**Researcher:** This site on a cysteine hydrolase mixes small nonpolar patches with histidines and charged side chains. How does a helical minibinder cover such a surface while giving the polar groups something in return for the water they lose?

The target sequence is: MKKALIVIDVQNYFINEHTAHIPSRIAEYIGRNGSEYGAVLFTKFVNNEKSNFFLAHGWDKCTEPPETDIHPTLARLANNGNSHVFEKDTFSAFKNQRLVDVLRKKGINEIHLCGTDTEACVLSSAYDGFDLGFTVKVLTDLCGTMNGAEFQESAKKIIEWTFERPAANNARKTMP

The starting binder, 72 residues long, is: MMSARERYEELLEELKRLFKEVIESTDDPARKKHVRSVYKFAEAEFEELEEEGDYEELSELAEAYIRWLRMQ

**Modeller:** Every structure and binding outcome here comes from computation, not experiment. The binder starts with its second and third helices against the target, and each new design is made from, and compared with, the best design so far.

**Researcher:** Does Phe41 to Leu, in the binder's second helix, strengthen binding?

**Modeller:** No, predicted binding gets far weaker. Phe41 rests against the target's Ala27 and Thr73, and with leucine the binder has no reliable placement. Leucine is still hydrophobic, but probably cannot cover this patch as the broad, flat ring does. Phe41 stays.

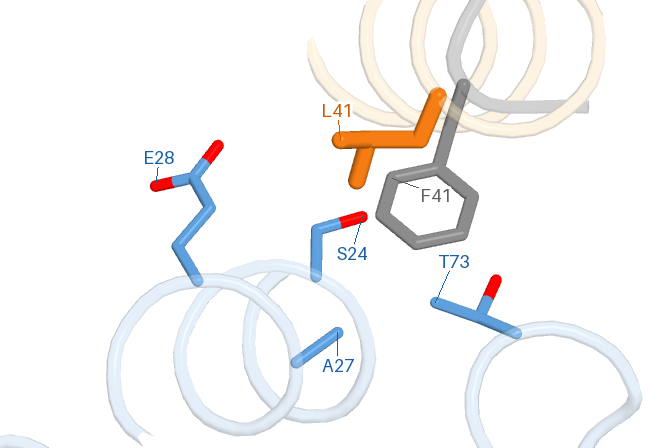
Binder Phe41 (gray) to Leu (orange), with target Ser24, Ala27, Glu28 and Thr73 in blue. Only one of the repeated predictions is pictured each time, with dashes for its possible hydrogen bonds; a bond that most other predictions lack is treated as absent in the text.

**Researcher:** Is Leu49 to Phe in the second helix, with Arg67 to Gly in the third, bad news for binding?

**Modeller:** Yes, predicted binding suffers badly, and both are dropped. Leu49 lies against target Arg76, while Arg67 forms a salt bridge with target Asp69. Glycine cannot pair with that charge and phenylalanine may crowd the arginine, but no dependable complex emerges, and the two effects cannot be separated.

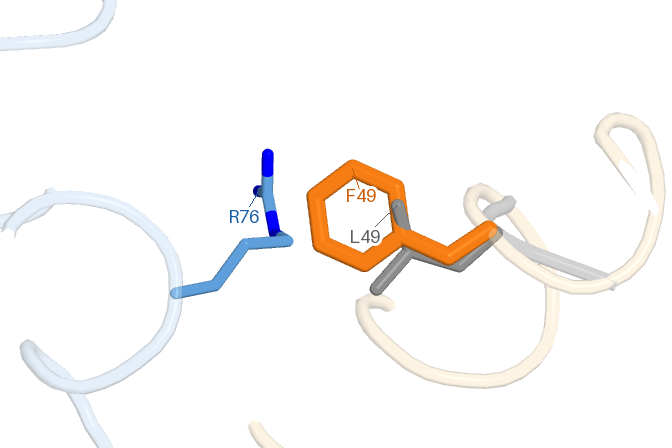
Leu49 to Phe beside target Arg76, with the variant laid onto the earlier design's pose.

**Researcher:** Would Leu61 to Ile, in the third helix, make a stronger or a weaker candidate?

**Modeller:** Weaker, the prediction suggests. Leu61 only grazes target Pro72, Ala75 and Arg76, whereas isoleucine settles against Arg76, so the contacts don't explain the loss. Isoleucine branches close to the backbone and may suit the helix less well. Leu61 is retained.

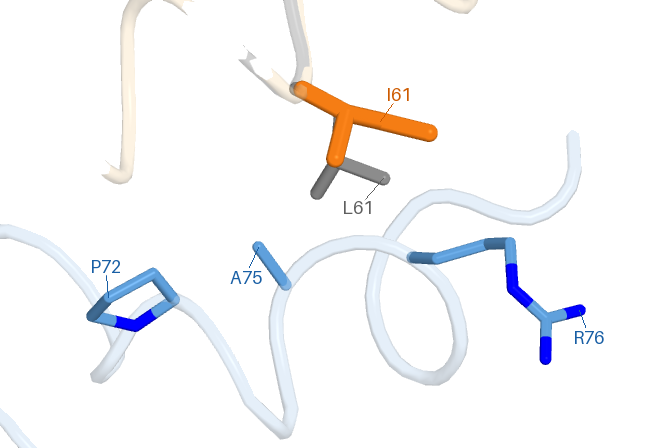
Leu61 to Ile, with target Pro72, Ala75 and Arg76.

**Researcher:** Does Glu45 to Gly, in the second helix, compromise recognition of the target?

**Modeller:** Yes, modelled recognition is severely compromised. Glu45 makes a salt bridge with target Arg76, and the glycine variant finds no convincing position. Losing the negative charge could be responsible, as could glycine's tendency to loosen helices. The starting design stands.

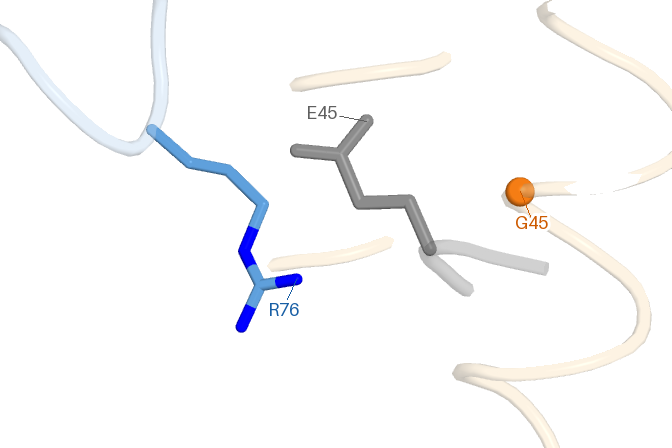
Glu45 to Gly, with target Arg76.

**Researcher:** Does Leu49 to Ala strengthen binding?

**Modeller:** Yes, it greatly strengthens predicted binding, giving the best design so far. Where leucine presses on target Arg76, alanine just brushes it, and binder Leu61 now packs against that arginine. Binder His34 also loses its hydrogen bond to the backbone of target Ala20. My inference is that the smaller side chain gives the arginine room to sit more comfortably against the binder.

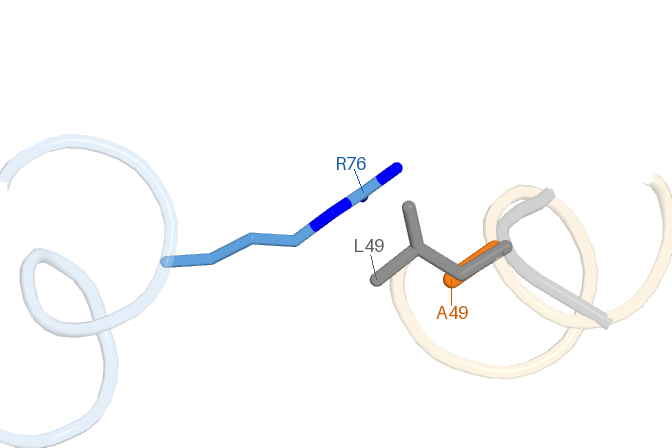
Leu49 to Ala, with target Arg76.

**Researcher:** With Ala49 in place, is Arg31 to Lys plus Ser37 to Glu bad news?

**Modeller:** No, good news: predicted binding rises, and both carry forward. Neither of these second-helix positions holds a steady target contact before or after, so the contacts leave the gain unexplained. Glutamate favors helices more than serine does, and it changes the surface charge, but neither mutation can take the credit alone.

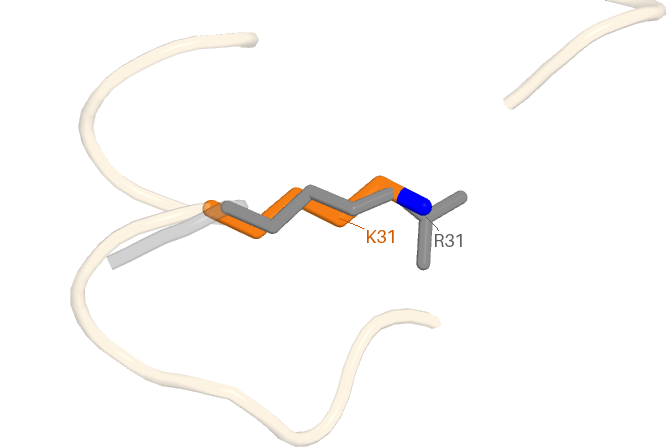
Arg31 to Lys, with no target residue close enough to be drawn.

**Researcher:** Would Ala30 to Leu, early in the second helix, be a stronger or a weaker candidate?

**Modeller:** Weaker, going by the prediction, so Ala30 stays. Neither side chain keeps a lasting contact with the target, which leaves the cause unclear. The mutation may simply add hydrophobic surface that has no partner.

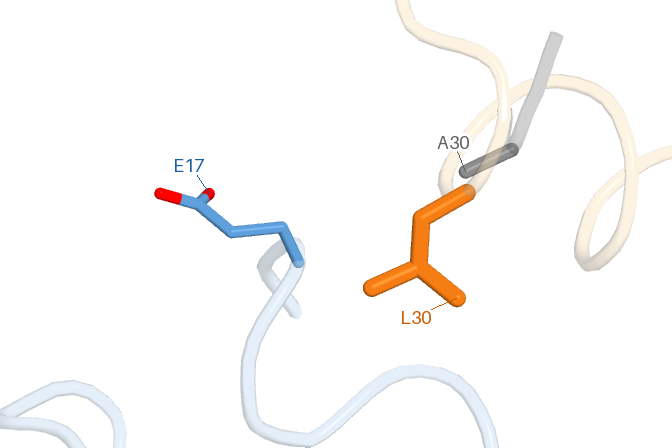
Ala30 to Leu, with target Glu17.

**Researcher:** Does Arg67 to Gly together with Trp68 to Val, both in the third helix, compromise recognition?

**Modeller:** Yes, recognition is predicted to be far poorer, and neither is kept. Trp68 hydrogen-bonds to target His71 and lies against both His71 and Pro72, while Arg67 pairs with target Asp69. The variant cannot be placed with confidence. Valine lacks the large ring and its hydrogen-bond donor, and glycine lacks the charge, so either loss could matter.

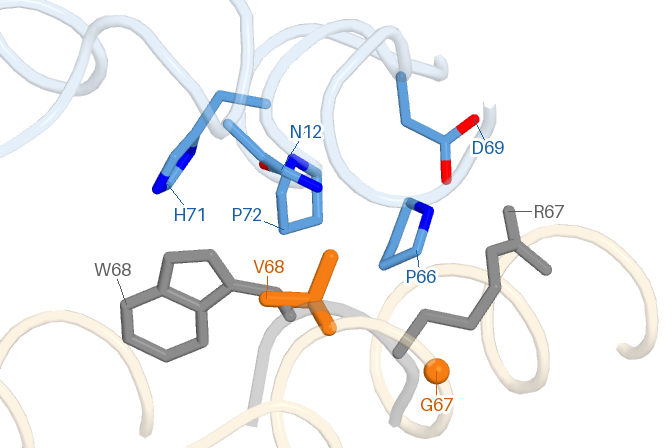
Trp68 to Val and Arg67 to Gly, laid onto the earlier design's pose, with target Asn12, Pro66, Asp69, His71 and Pro72.

**Researcher:** Does Ala30 to Leu strengthen binding when combined with Glu45 to Leu?

**Modeller:** No, computed binding gets much weaker, and both are discarded. Glu45 lies along target Arg76, but Leu45 only skims Thr73 and Arg76, and Leu30 hardly reaches target Glu17. New contacts appear without rescuing the design: binder Phe41 meets target Glu28, binder Ala64 meets target Pro72, and binder Tyr65 hydrogen-bonds to target Thr73. Since Leu30 alone costs less, replacing Glu45 probably adds to the damage. That fits the glycine result and suggests the arginine prefers an acidic partner.

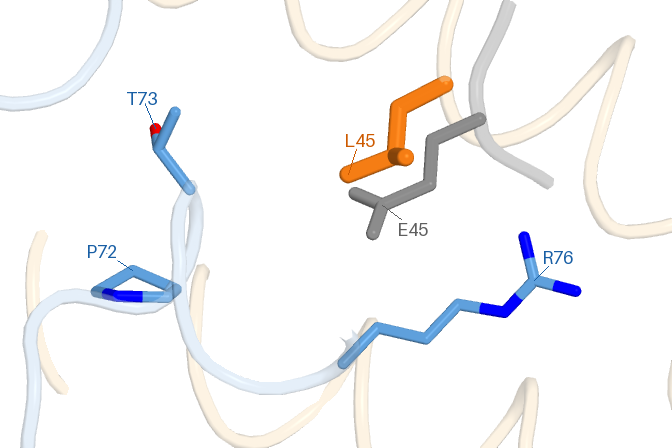
Glu45 to Leu, with target Pro72, Thr73 and Arg76.

**Researcher:** Is Tyr65 to Ile with Arg67 to His, in the third helix, bad news?

**Modeller:** Yes, expected binding falls sharply, so neither carries forward. Tyr65 covers target Pro72 and Thr73, Arg67 bridges to target Asp69, and the variant has no trustworthy bound arrangement. Isoleucine offers no aromatic face, and histidine is shorter than arginine and mostly uncharged. Either or both may account for the loss.

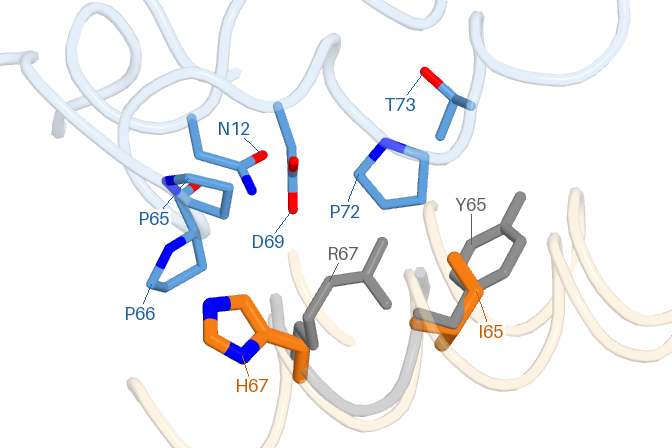
Arg67 to His and Tyr65 to Ile, laid onto the earlier design's pose, with target residues including Asp69, Pro72 and Thr73.

**Researcher:** Would His34 to Gly, in the second helix, give a stronger or a weaker candidate?

**Modeller:** Stronger, it seems from the prediction, and this becomes the best design so far. His34 sits against target Ala20, whereas glycine makes only glancing contact with Ala20 and His21. Binder Asp28 and Lys31 now both rest on target Glu17. Removing the ring may let this end of the helix approach more closely, apparently outweighing any repulsion as binder Lys33 comes near target Arg25.

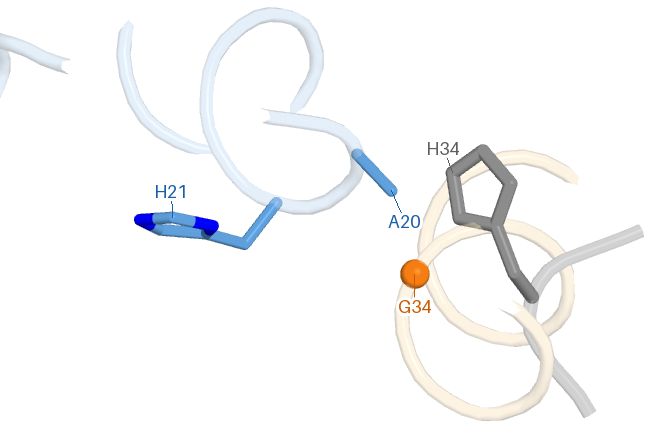
His34 to Gly, with target Ala20 and His21.

**Researcher:** Does Glu60 to Lys with Arg67 to Tyr, both in the third helix, compromise recognition?

**Modeller:** Yes, predicted recognition is compromised, and the pair is set aside. Position 60 has no steady target contact with either side chain. At 67, the salt bridge to target Asp69 gives way to a faint touch on target Pro66. The lost charge pair is a plausible cause, though the charge reversal at 60 could contribute.

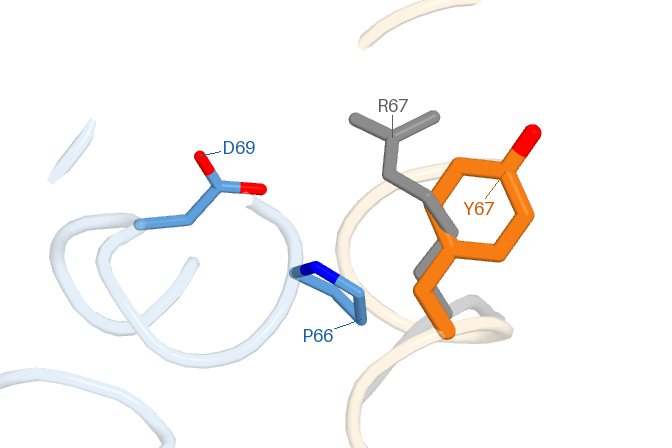
Arg67 to Tyr, with target Pro66 and Asp69.

**Researcher:** Does Tyr65 to Ser, on its own, strengthen binding?

**Modeller:** No, modelled binding gets far weaker. With the ring gone from target Pro72 and Thr73, the binder's position becomes uncertain. This mutation isolates Tyr65, which stays. Aromatic faces often stack well on proline, and small, polar serine probably leaves that surface uncovered.

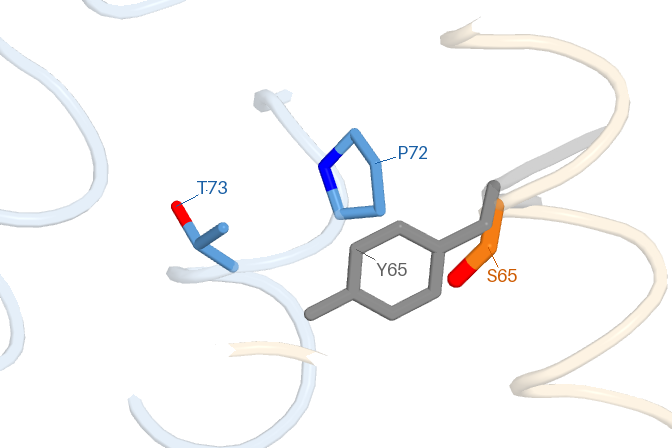
Tyr65 to Ser, laid onto the earlier design's pose, with target Pro72 and Thr73.

**Researcher:** Is Glu56 to Ala, in the third helix, bad news?

**Modeller:** No, it's neutral news: predicted binding is about the same. Neither residue engages the target consistently, and both suit a helix, which may be why the swap is tolerated. It is not carried forward.

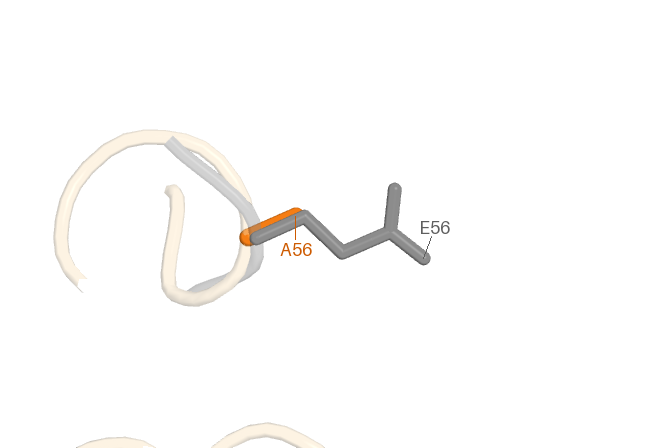
Glu56 to Ala, with no target residue near enough to be drawn.

**Researcher:** Would Lys20 to Arg in the first helix, with Glu57 to Gly in the third, be a stronger or a weaker candidate?

**Modeller:** Neither; it is predicted to be roughly equivalent. Both positions lack steady contact with the target before and after, so the interface presumably feels little change. Lys20 and Glu57 remain.

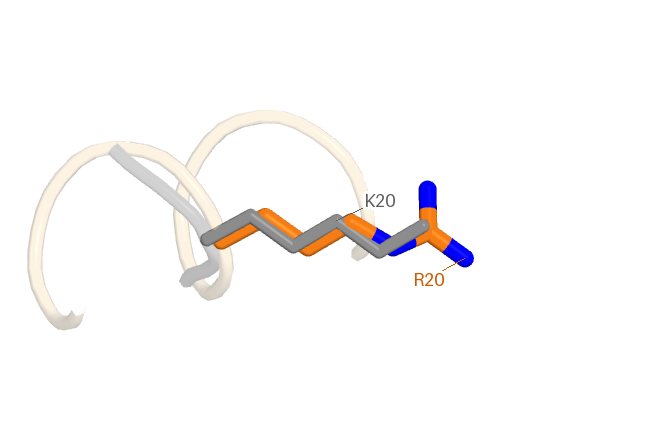
Lys20 to Arg, with no target residue within drawing range.

**Researcher:** Does Ala64 to Trp, in the third helix, compromise recognition?

**Modeller:** Yes, computed recognition is heavily compromised. Ala64 lightly touches target Pro72. Tryptophan hydrogen-bonds to target Asn12 and presses on Asn12, Ile15, His71 and Pro72, but the binder shifts. Its Val38 now meets target Asn16, and its Phe41 meets target Ala20 and His21. Binder Asp28 and Lys31 leave target Glu17, and binder Lys33 moves away from target Arg25. The bulky ring seems to force a poorer overall fit despite its own contacts, so Ala64 stays.

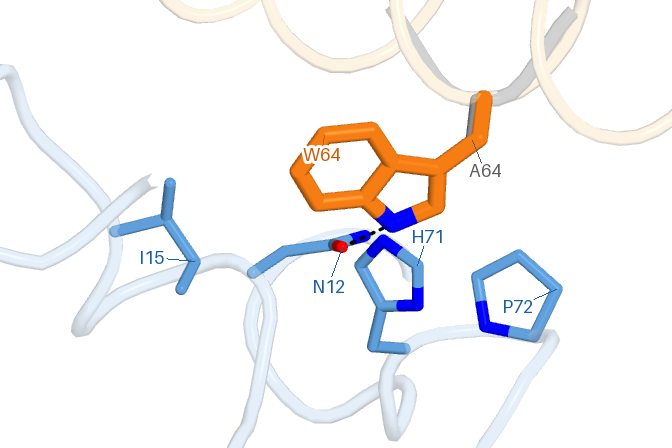
Ala64 to Trp, with the old binder laid onto the new pose, beside target Asn12, Ile15, His71 and Pro72.

**Researcher:** Which design is best overall?

**Modeller:** The one carrying Leu49 to Ala, Arg31 to Lys, Ser37 to Glu and His34 to Gly. It is predicted to bind far better than the start, with a confidently modelled interface. In this complex, binder Glu37 forms a salt bridge with target Arg25, which may offset the like charge of binder Lys33 nearby.

Its sequence is: MMSARERYEELLEELKRLFKEVIESTDDPAKKKGVREVYKFAEAEFEEAEEEGDYEELSELAEAYIRWLRMQ

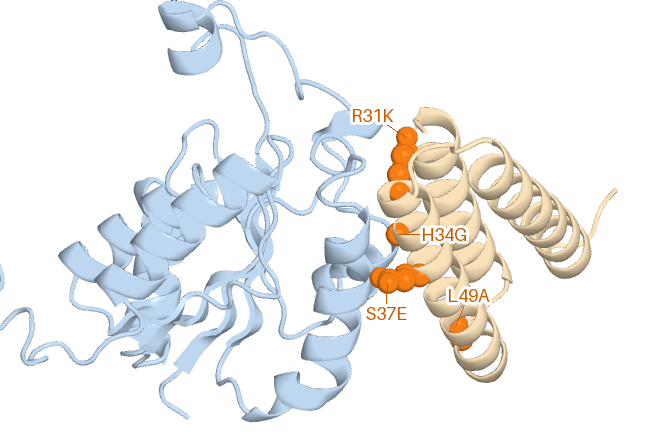
The whole final complex, with the target pale blue, the binder pale orange and the side chains that differ from the start as orange spheres.

**Researcher:** So what does this target want from a binder?

**Modeller:** The predictions favor an aromatic center, with binder Phe41 on target Ala27 and Thr73, and binder Tyr65 on target Pro72 and Thr73. Binder Trp68 adds a ring and a hydrogen bond at target His71, though its contribution is never isolated. Around these, binder Val38 covers target His71 and Thr73, and binder Met71 lies on target Asn12, Pro66 and Glu67.

They also favor complementary charges: binder Glu45 for target Arg76, binder Arg67 for target Asp69, and perhaps binder Glu37 for target Arg25. The case is firmest for Glu45, since the other two change only alongside another mutation.

Small side chains are preferred at binder positions 34, 49 and 64, and leucine over isoleucine at 61. The predictions argue against shrinking the aromatics, removing the charge partners, putting leucine at 30, or adding bulk that gains local contacts while displacing the rest of the binder.